User: How does a binder grip a mostly loop-built surface where charged side chains lie beside greasy ones? The target is a dirigent protein from Parmeliaceae, possibly just one domain of it, and the binder is a nanobody.

Target: MYPHLVLVLATLLWLPFHPLTTTALAVARHGPIATASNQTQGKSNLKLTPSAGFPNKTLAPSRNFISYHVPHSPTTLQFHSFGSSIPVDELLQTVALAVGVIFKYISKGEGRTPIATGVFVFTHEFLNHDAIEIIVGDFREIGRPMTYHALFDVVRGVGEFMIMPGRKTQEVEFEAEIQGLGYVGTGHVDYKPAEVSTS

Starting nanobody: QVQLVESGGGLVQAGGSLRLSCAASGFTNNDYDTWWYRQAPGKEREWVAAISGRNGSTWYADSVKGRFTISRDNAKNTVYLQMNSLKPEDTAVYYCNVEDYIDDRPGPFYWGQGTQVTVSA

In silico complex, binder last:
């Protein structure tokens, strides 16, 4: 039912601000979303952190993985360690924004380029102060640096998995496996709901 | 029919240099990326360097940056890894790996047989 909802969410960002100038919208969609505070949809922060600082979580014992093959890619995600529920609209908006940032690199011809630091951290804080963080780190010591194409497939795959029939949108951990290469990385989605206002 | 042949390994004293080659054949075009990996005995394989077939951009692992240089000769379909200032911890079997692309989508990956590099103290 929702095969391309991630792409549809990019259009939802237009509704509140449909009179935006082409130049301003192009910067918002293709510029450094994480460094330019988006006062209309909250704030996004992109950080590319060196792999040496990313905890190399030992793969969870293979007891409760849910495998998801990301369509049209060599990537399979192994989901585990499910946590708190995340509002579906906030998760999908965060995934759409993260995919948009990654696609900027791909559209500049850098899809084959290794992510420079080995860890992708994307945080979006909504106007109500809910925040969602998507983290993906590569296993460059035992595999290879993750490319922006691979990162794109991982992050869109997280979103696509979460909207499958019978799935809940929730905090999760995962490993990424690429056919022909093996495990190349790990990541998680964290949800930080706003502190409840007494008003 | 894709084949990758590494060569140029050998024994060298610390501080010395070697140049590895990865000769590729059987690809339908030259728009493929080449990756060098190494594996020391008893250790996991690790990435060393990469070069884009599209634009010649290069990337290096931190442990080799400034000492190793990757380059490509399109006329010979050969990628080189120039290794300078070699240290005993560079001792490993070095593998080339090729990521092919079809319509800018990642295609299959191919591995060479490996070439031994030994750096004596």
């Amino acid at each position: 039912m929702y095969p391309h909802l991630v792409l549809v969410l990019a259009t939802l960002l237009w509704l509140p601000f449909h009179p935006l100038t082409t130049t301003a919208l192009a910067v918002a969609r293709h510029g450094p979303i994480a460094t330019a505070s988006n006062q209309t949809q909250g704030k996004s922060n992109l950080k590319l952190t060196p792999s040496a600082g990313f905890p190399n979580k030992t793969l969870a014992p293979s007891r409760n993985f849910i495998s998801y093959h990301v369509p049209h890619s060599p990537t399979t995600l192994q989901f585990h360690s499910f946590g708190s529920s995340i509002p579906v609209d906030e998760l999908l908006q965060t995934v759409a924004l993260a995919v948009g940032v990654i696609f900027k690199y791909i559209s500049k011809g850098e899809g084959r380029t290794p992510i420079a630091t080995g860890v992708f951290v994307f945080t979006h804080e909504f106007l109500n102060h809910d925040a969602i963080e998507i983290i993906v780190g590569d296993f460059r010591e035992i595999g290879r640096p993750m490319t922006y194409h691979a990162l794109f497939d991982v992050v869109r795959g997280v979103g696509e998995f979460m909207i499958m029939p019978g799935r809940k949108t929730q905090e999760v951990e995962f490993e990424a496996e690429i056919q022909g290469l093996g495990y190349v990385g790990t990541g998680h989605v964290d949800y930080k709901p706003a502190e409840v206002s007494t008003s | 029919q894709v084949q990758l042949v590494e060569s140029g390994g050998g024994l060298v004293q610390a501080g010395g240099s070697l140049r590895l080659s990865c000769a590729a054949s059987g690809f339908t075009n030259n728009d493929y990326d080449t990756w060098w990996y190494r594996q020391a005995p008893g250790k996991e394989r690790e990435w060393v360097a990469a070069i884009s077939g599209r634009n010649g951009s290069t990337w290096y692992a931190d442990s080799v940056k400034g000492r190793f240089t990757i380059s490509r000769d399109n006329a010979k379909n050969t990628v080189y890894l120039q290794m300078n200032s070699l240290k005993p911890e560079d001792t490993a079997v070095y593998y080339c790996n090729v990521e092919d692309y079809i319509d800018d989508r990642p295609g299959p990956f191919y591995w060479g047989q490996g070439t031994q590099v030994t750096v004596s103290a």

Expert: It has to offset the charges it buries while fitting the nonpolar patches. Here that means the target's R112 and R144, prolines P114 and P145, and strand residues I178 and L181. All structures and binding effects are computed, and none has been tested experimentally. Numbering runs sequentially along each chain, without an antibody scheme.

User: The binder's D31 and D104 form salt bridges with target R112, and its F109 rests on I178 and L181. Is the combination D31Y, D104Q and F109I harmful or helpful?

Expert: Very harmful, the prediction says. No reliable pose emerges, so new contacts are unknown. Removing two negative partners of R112 is a plausible cause, but an aromatic ring goes too.

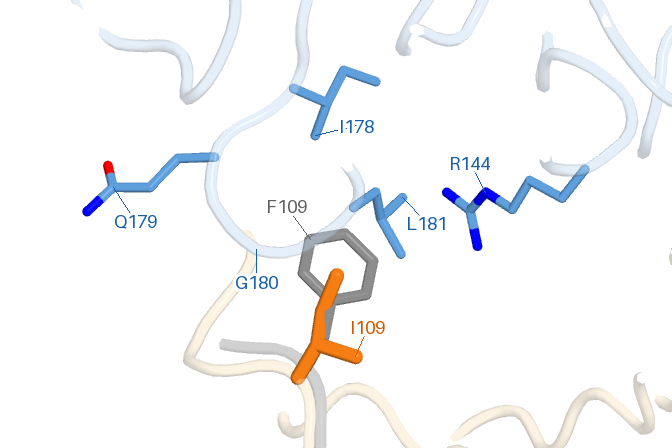
F109I laid onto the earlier pose near target I178 and L181, with the old side chain gray, the new one orange and target residues blue. Only one of the repeated predictions is pictured each time, with dashes for its possible hydrogen bonds; some don't hold up in repeat predictions, and the text doesn't count them.

User: I only have budget for improvements. Does D33N with W35L and F109W qualify? Binder D33 pairs with target R112, and W35 lies against P114, R144 and T147.

Expert: It doesn't; predicted binding drops sharply, and the placement is uncertain. Asparagine gives up the charge, leucine covers less surface and tryptophan needs more room. Any of these could be responsible.

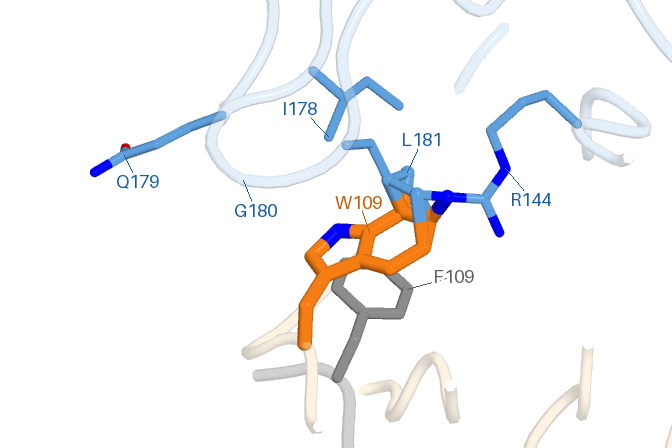
F109W beside target R144, I178 and L181.

User: Rate N55D, R105Q and F109Y together as positive, negative or null for affinity. Binder N55 has no steady contact, while R105 touches target H72 and sits near the like-charged R156.

Expert: Strongly negative, most likely, with no trustworthy model of the complex. Any relief of repulsion from R156 seems outweighed by something else in the set.

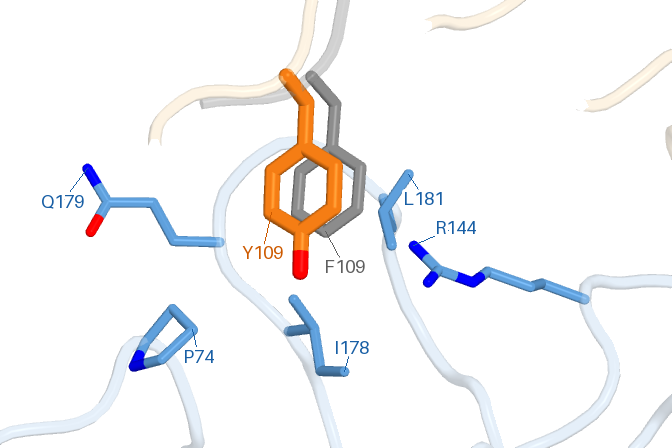
F109Y with target P74, I178 and L181.

User: Binder Y101 leans on target R112. Tell me whether Y101S with F109L affects binding.

Expert: It seems to: modeled binding weakens greatly, and the binder finds no settled position. Both substitutions remove a ring from the interface, which may cost packing at either site.

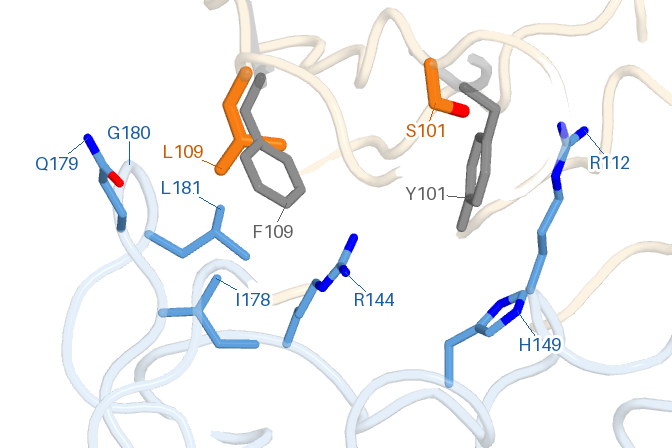
Y101S and F109L laid onto the earlier pose, near target R112, I178 and L181.

User: For D31T alone, at one of the binder's salt bridges to R112, which way does binding move?

Expert: Steeply downward in the prediction. The pose is unresolved, but this loss belongs to a single substitution. Threonine can hydrogen-bond yet carries no charge, so I infer that the ion pair with R112 matters.

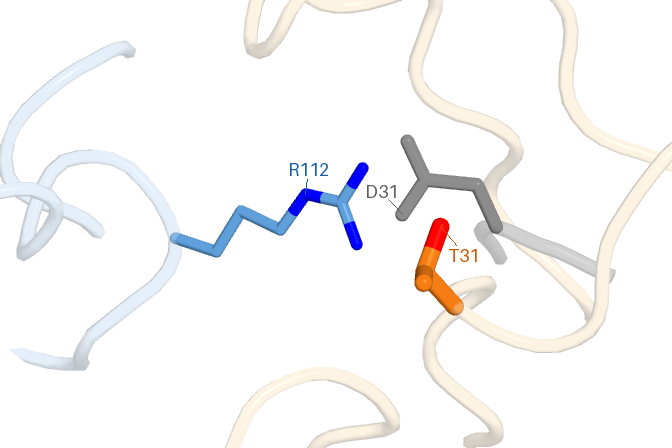
D31T beside target R112.

User: Is R105I with F109Y harmful or helpful? The old residues touch target H72 and the I178 and L181 patch, respectively.

Expert: Harmful, apparently: computed binding falls, though less drastically. Without a dependable pose, I can't tell whether the branched isoleucine or the added hydroxyl is responsible.

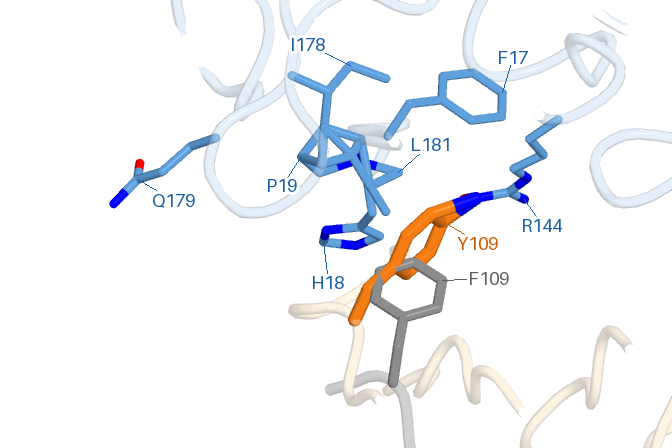
F109Y with target F17, I178 and L181.

User: At those same positions, does R105Q with F109Y earn a place in my budget?

Expert: No; expected binding goes far down, again without a credible pose. So the earlier set didn't need N55D to fare badly. Alongside Y109, isoleucine does less damage at 105 than glutamine, hinting that a nonpolar side chain suits it better than a neutral polar one.

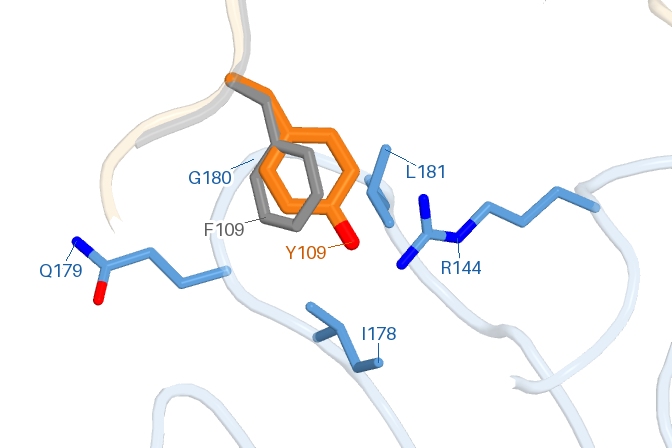
F109Y laid onto the earlier pose, near target I178 and L181.

User: How would you rate D100L with Y101H? Binder D100 has no consistent target contact, and Y101 lies against R112.

Expert: Positive for predicted affinity, and this becomes the working design. L100 grazes R112, and H101 keeps a ring against it. Binder W47 gains contact with target R140 and hydrogen bonds to the backbones of R140 and G143, while D33 loses its packing on R112 and W35 leaves T147. The binder may be reseating slightly, but neither substitution can take the credit alone.

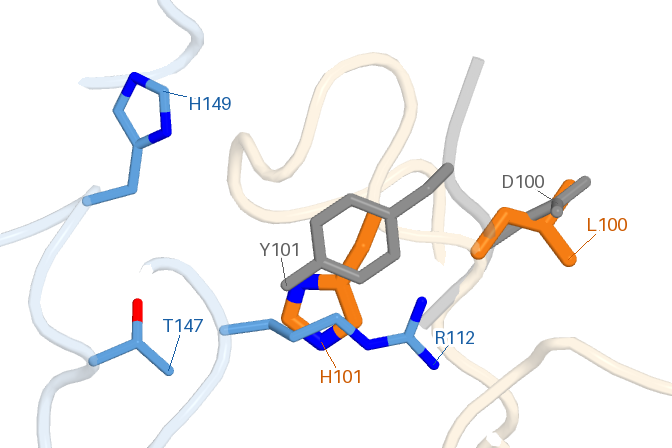
D100L and Y101H near target R112, T147 and H149.

User: In this working design, D31 still pairs with R112, R105 touches target H149, and F109 covers I178, G180 and L181. Do D31H, R105L and F109V together affect binding?

Expert: They seem to: predicted binding is much weaker, with no clear docking arrangement. Histidine cannot supply D31's negative charge, which fits the D31T result, although the other substitutions may contribute.

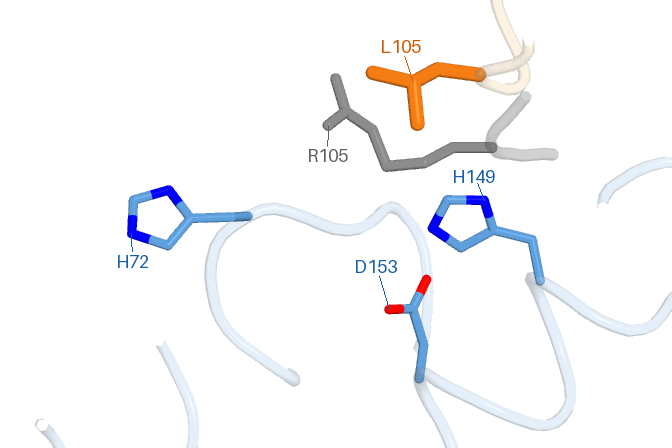
R105L laid onto the earlier pose, near target H72, H149 and D153.

User: Which direction does F109Y take by itself, on that I178, G180 and L181 patch?

Expert: Downward: modeled binding deteriorates. Y109 keeps I178 and L181 but loses G180. Binder W35 picks up P114 and T147, while W47 loses its hydrogen bond to R140 and its packing against G143 and R144. The hydroxyl may sit poorly by this nonpolar patch and nudge the whole binder.

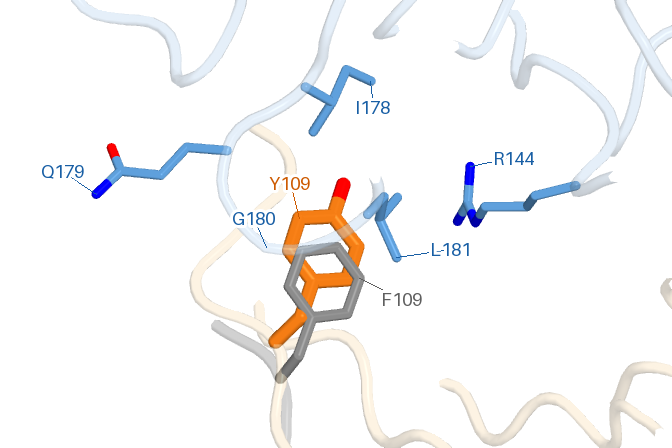
F109Y against target I178, G180 and L181.

User: Binder L100 just brushes R112, R105 meets H149, and P106 nestles against target P74, A150 and I178. Are L100F, R105L and P106A harmful or helpful together?

Expert: Very harmful, going by the model, which yields no convincing pose. Alanine could loosen the CDR3 loop that proline stiffens, or phenylalanine could crowd it; this step can't separate the effects.

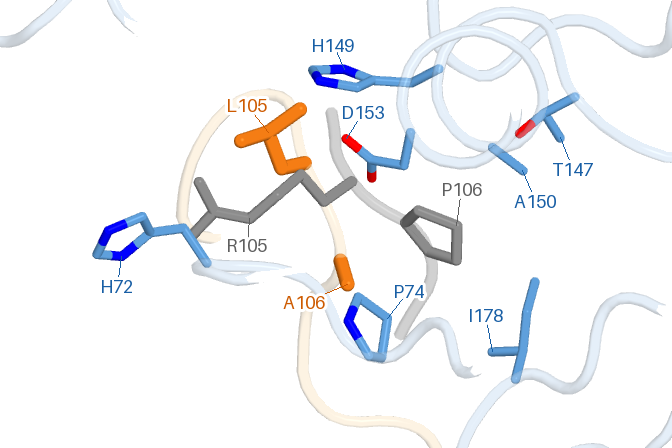
R105L and P106A laid onto the earlier pose, near target P74, H149 and I178.

User: Does D31Y with Y32F and R54S qualify as an improvement? All face target R112: D31 as a salt bridge, Y32 only glancingly, and R54 pressing a like charge against it.

Expert: It doesn't; computed binding plunges, and the geometry is undetermined. Losing D31's charge again could outweigh any benefit from removing R54's.

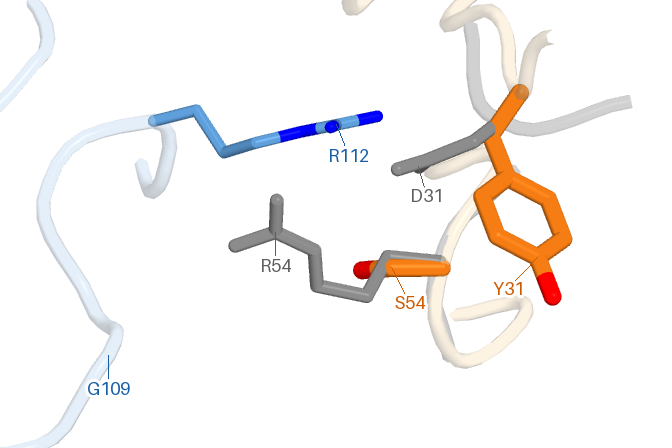
D31Y and R54S laid onto the earlier pose, near target G109 and R112.

User: Rate G53D with F109Q. Binder G53 is at the edge of contact with R112, and F109 sits on the nonpolar strand patch.

Expert: Strongly negative for predicted affinity, with no firm pose. Glutamine is a poor chemical match for I178 and L181, and aspartate may not fit where glycine does, even near a positive charge.

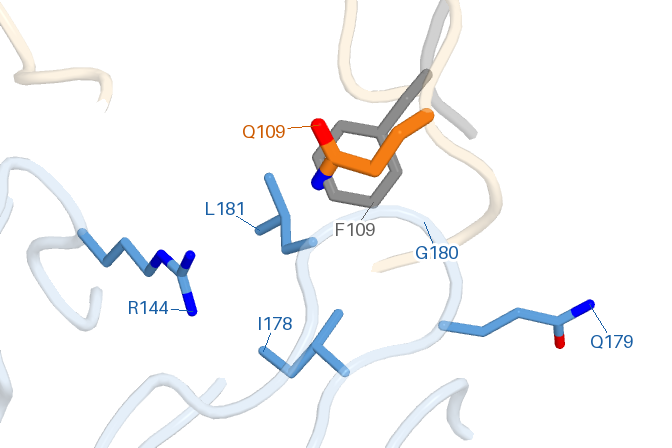
F109Q near target I178, G180 and L181.

User: Does H101Y with P106F affect binding? Binder H101 rests on R112, and P106 on P74, A150 and I178.

Expert: It appears to weaken it greatly, leaving the modeled placement in doubt. Tyrosine already occupied 101 in the starting design, so I suspect the bulky replacement for proline more, though it isn't isolated.

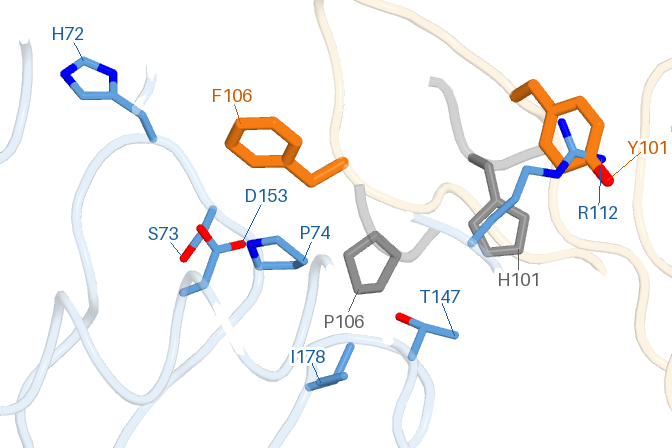
H101Y and P106F laid onto the earlier pose, near target P74, R112 and I178.

User: What direction does D31Q with F109L take, changing the R112 salt bridge and the ring on I178 and L181?

Expert: Sharply downward, as computed, and no pose is well supported. Glutamine lacks the charge and leucine lacks the flat aromatic face, so both are plausible causes.

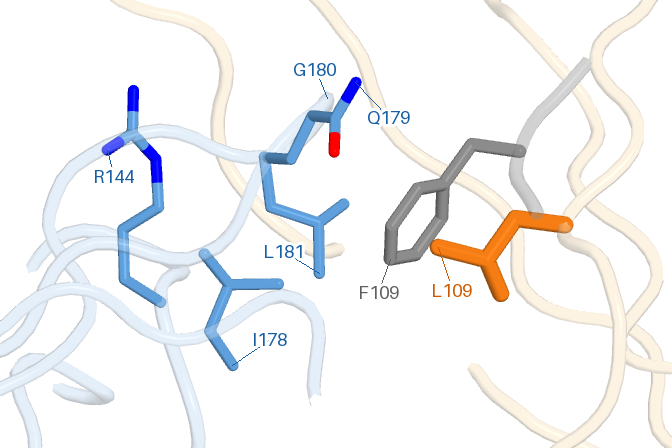
F109L beside target I178, G180 and L181.

User: Binder S52, in CDR2, makes no lasting contact with the target. Is S52L harmful or helpful?

Expert: Helpful, the prediction suggests, and it joins the working design. L52 lightly touches target R112, T113 and P114. Binder W59 gains A116 and P106 gains H149, although W47 gives up its hydrogen bonds to R140 and G143 and its packing on G143. Leucine probably fills space that serine leaves open, but such light contacts explain the gain only partly.

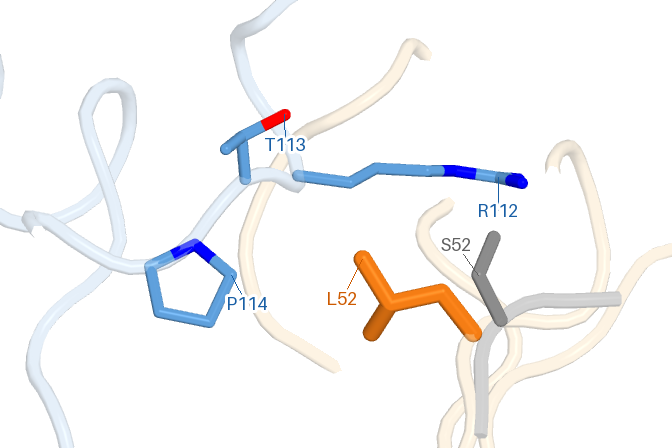
S52L next to target R112, T113 and P114.

User: Does R54G with H101Y and R105L merit my budget? Binder R54 and H101 both press on R112. R105 now touches H72 and H149, hydrogen-bonds to H72's backbone and lies near R156.

Expert: It does; predicted binding goes up, so all three carry forward. G54 scarcely reaches R112, Y101 lies against it, and L105 meets target Y2. Binder L52 now packs against R112, and F109 gains R144 while losing G180. Removing two arginines near target arginines plausibly eases repulsion, but no substitution is isolated. R105L and H101Y also appear in earlier losing sets, so their company seems to matter.

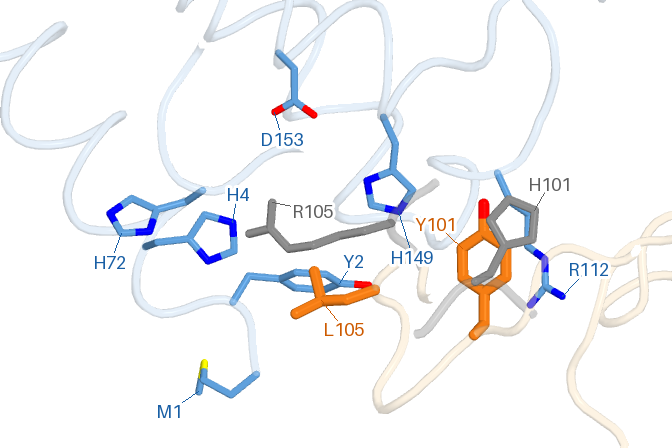
H101Y and R105L with target Y2, H72, R112 and H149.

User: Which design is best overall, and what does this target want?

Expert: The best carries S52L, R54G, D100L and R105L, with position 101 back at tyrosine. It is predicted to bind far better than the start, with a confidently modeled interface.

Final nanobody: QVQLVESGGGLVQAGGSLRLSCAASGFTNNDYDTWWYRQAPGKEREWVAAILGGNGSTWYADSVKGRFTISRDNAKNTVYLQMNSLKPEDTAVYYCNVELYIDDLPGPFYWGQGTQVTVSA

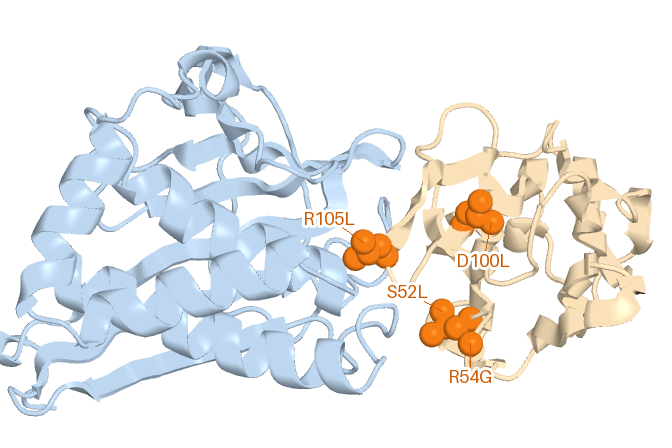
The whole final complex, with the target pale blue, the binder pale orange and side chains that differ from the start as orange spheres.

The predictions favor acidic partners for the target's arginines: binder D31 and D33 for R112, and E99 for R144. D31 has the most direct support. Around R112 they also favor leucine at binder position 52 and a ring at 101.

Binder aromatics supply much of the packing. W35, Y37 and W47 surround target R144, W59 covers P114 and A116, and F109 covers I178 and L181. Of these, only 109 is probed alone, and there even tyrosine fares worse. P106, against target H149, seems worth keeping, though it only changes in combinations.

Avoid neutralizing D31 or making position 109 more polar, and be wary of resizing it. More tentatively, the predictions favor keeping positive charges away from target R112 and R156, with glycine at binder position 54 and leucine at 105.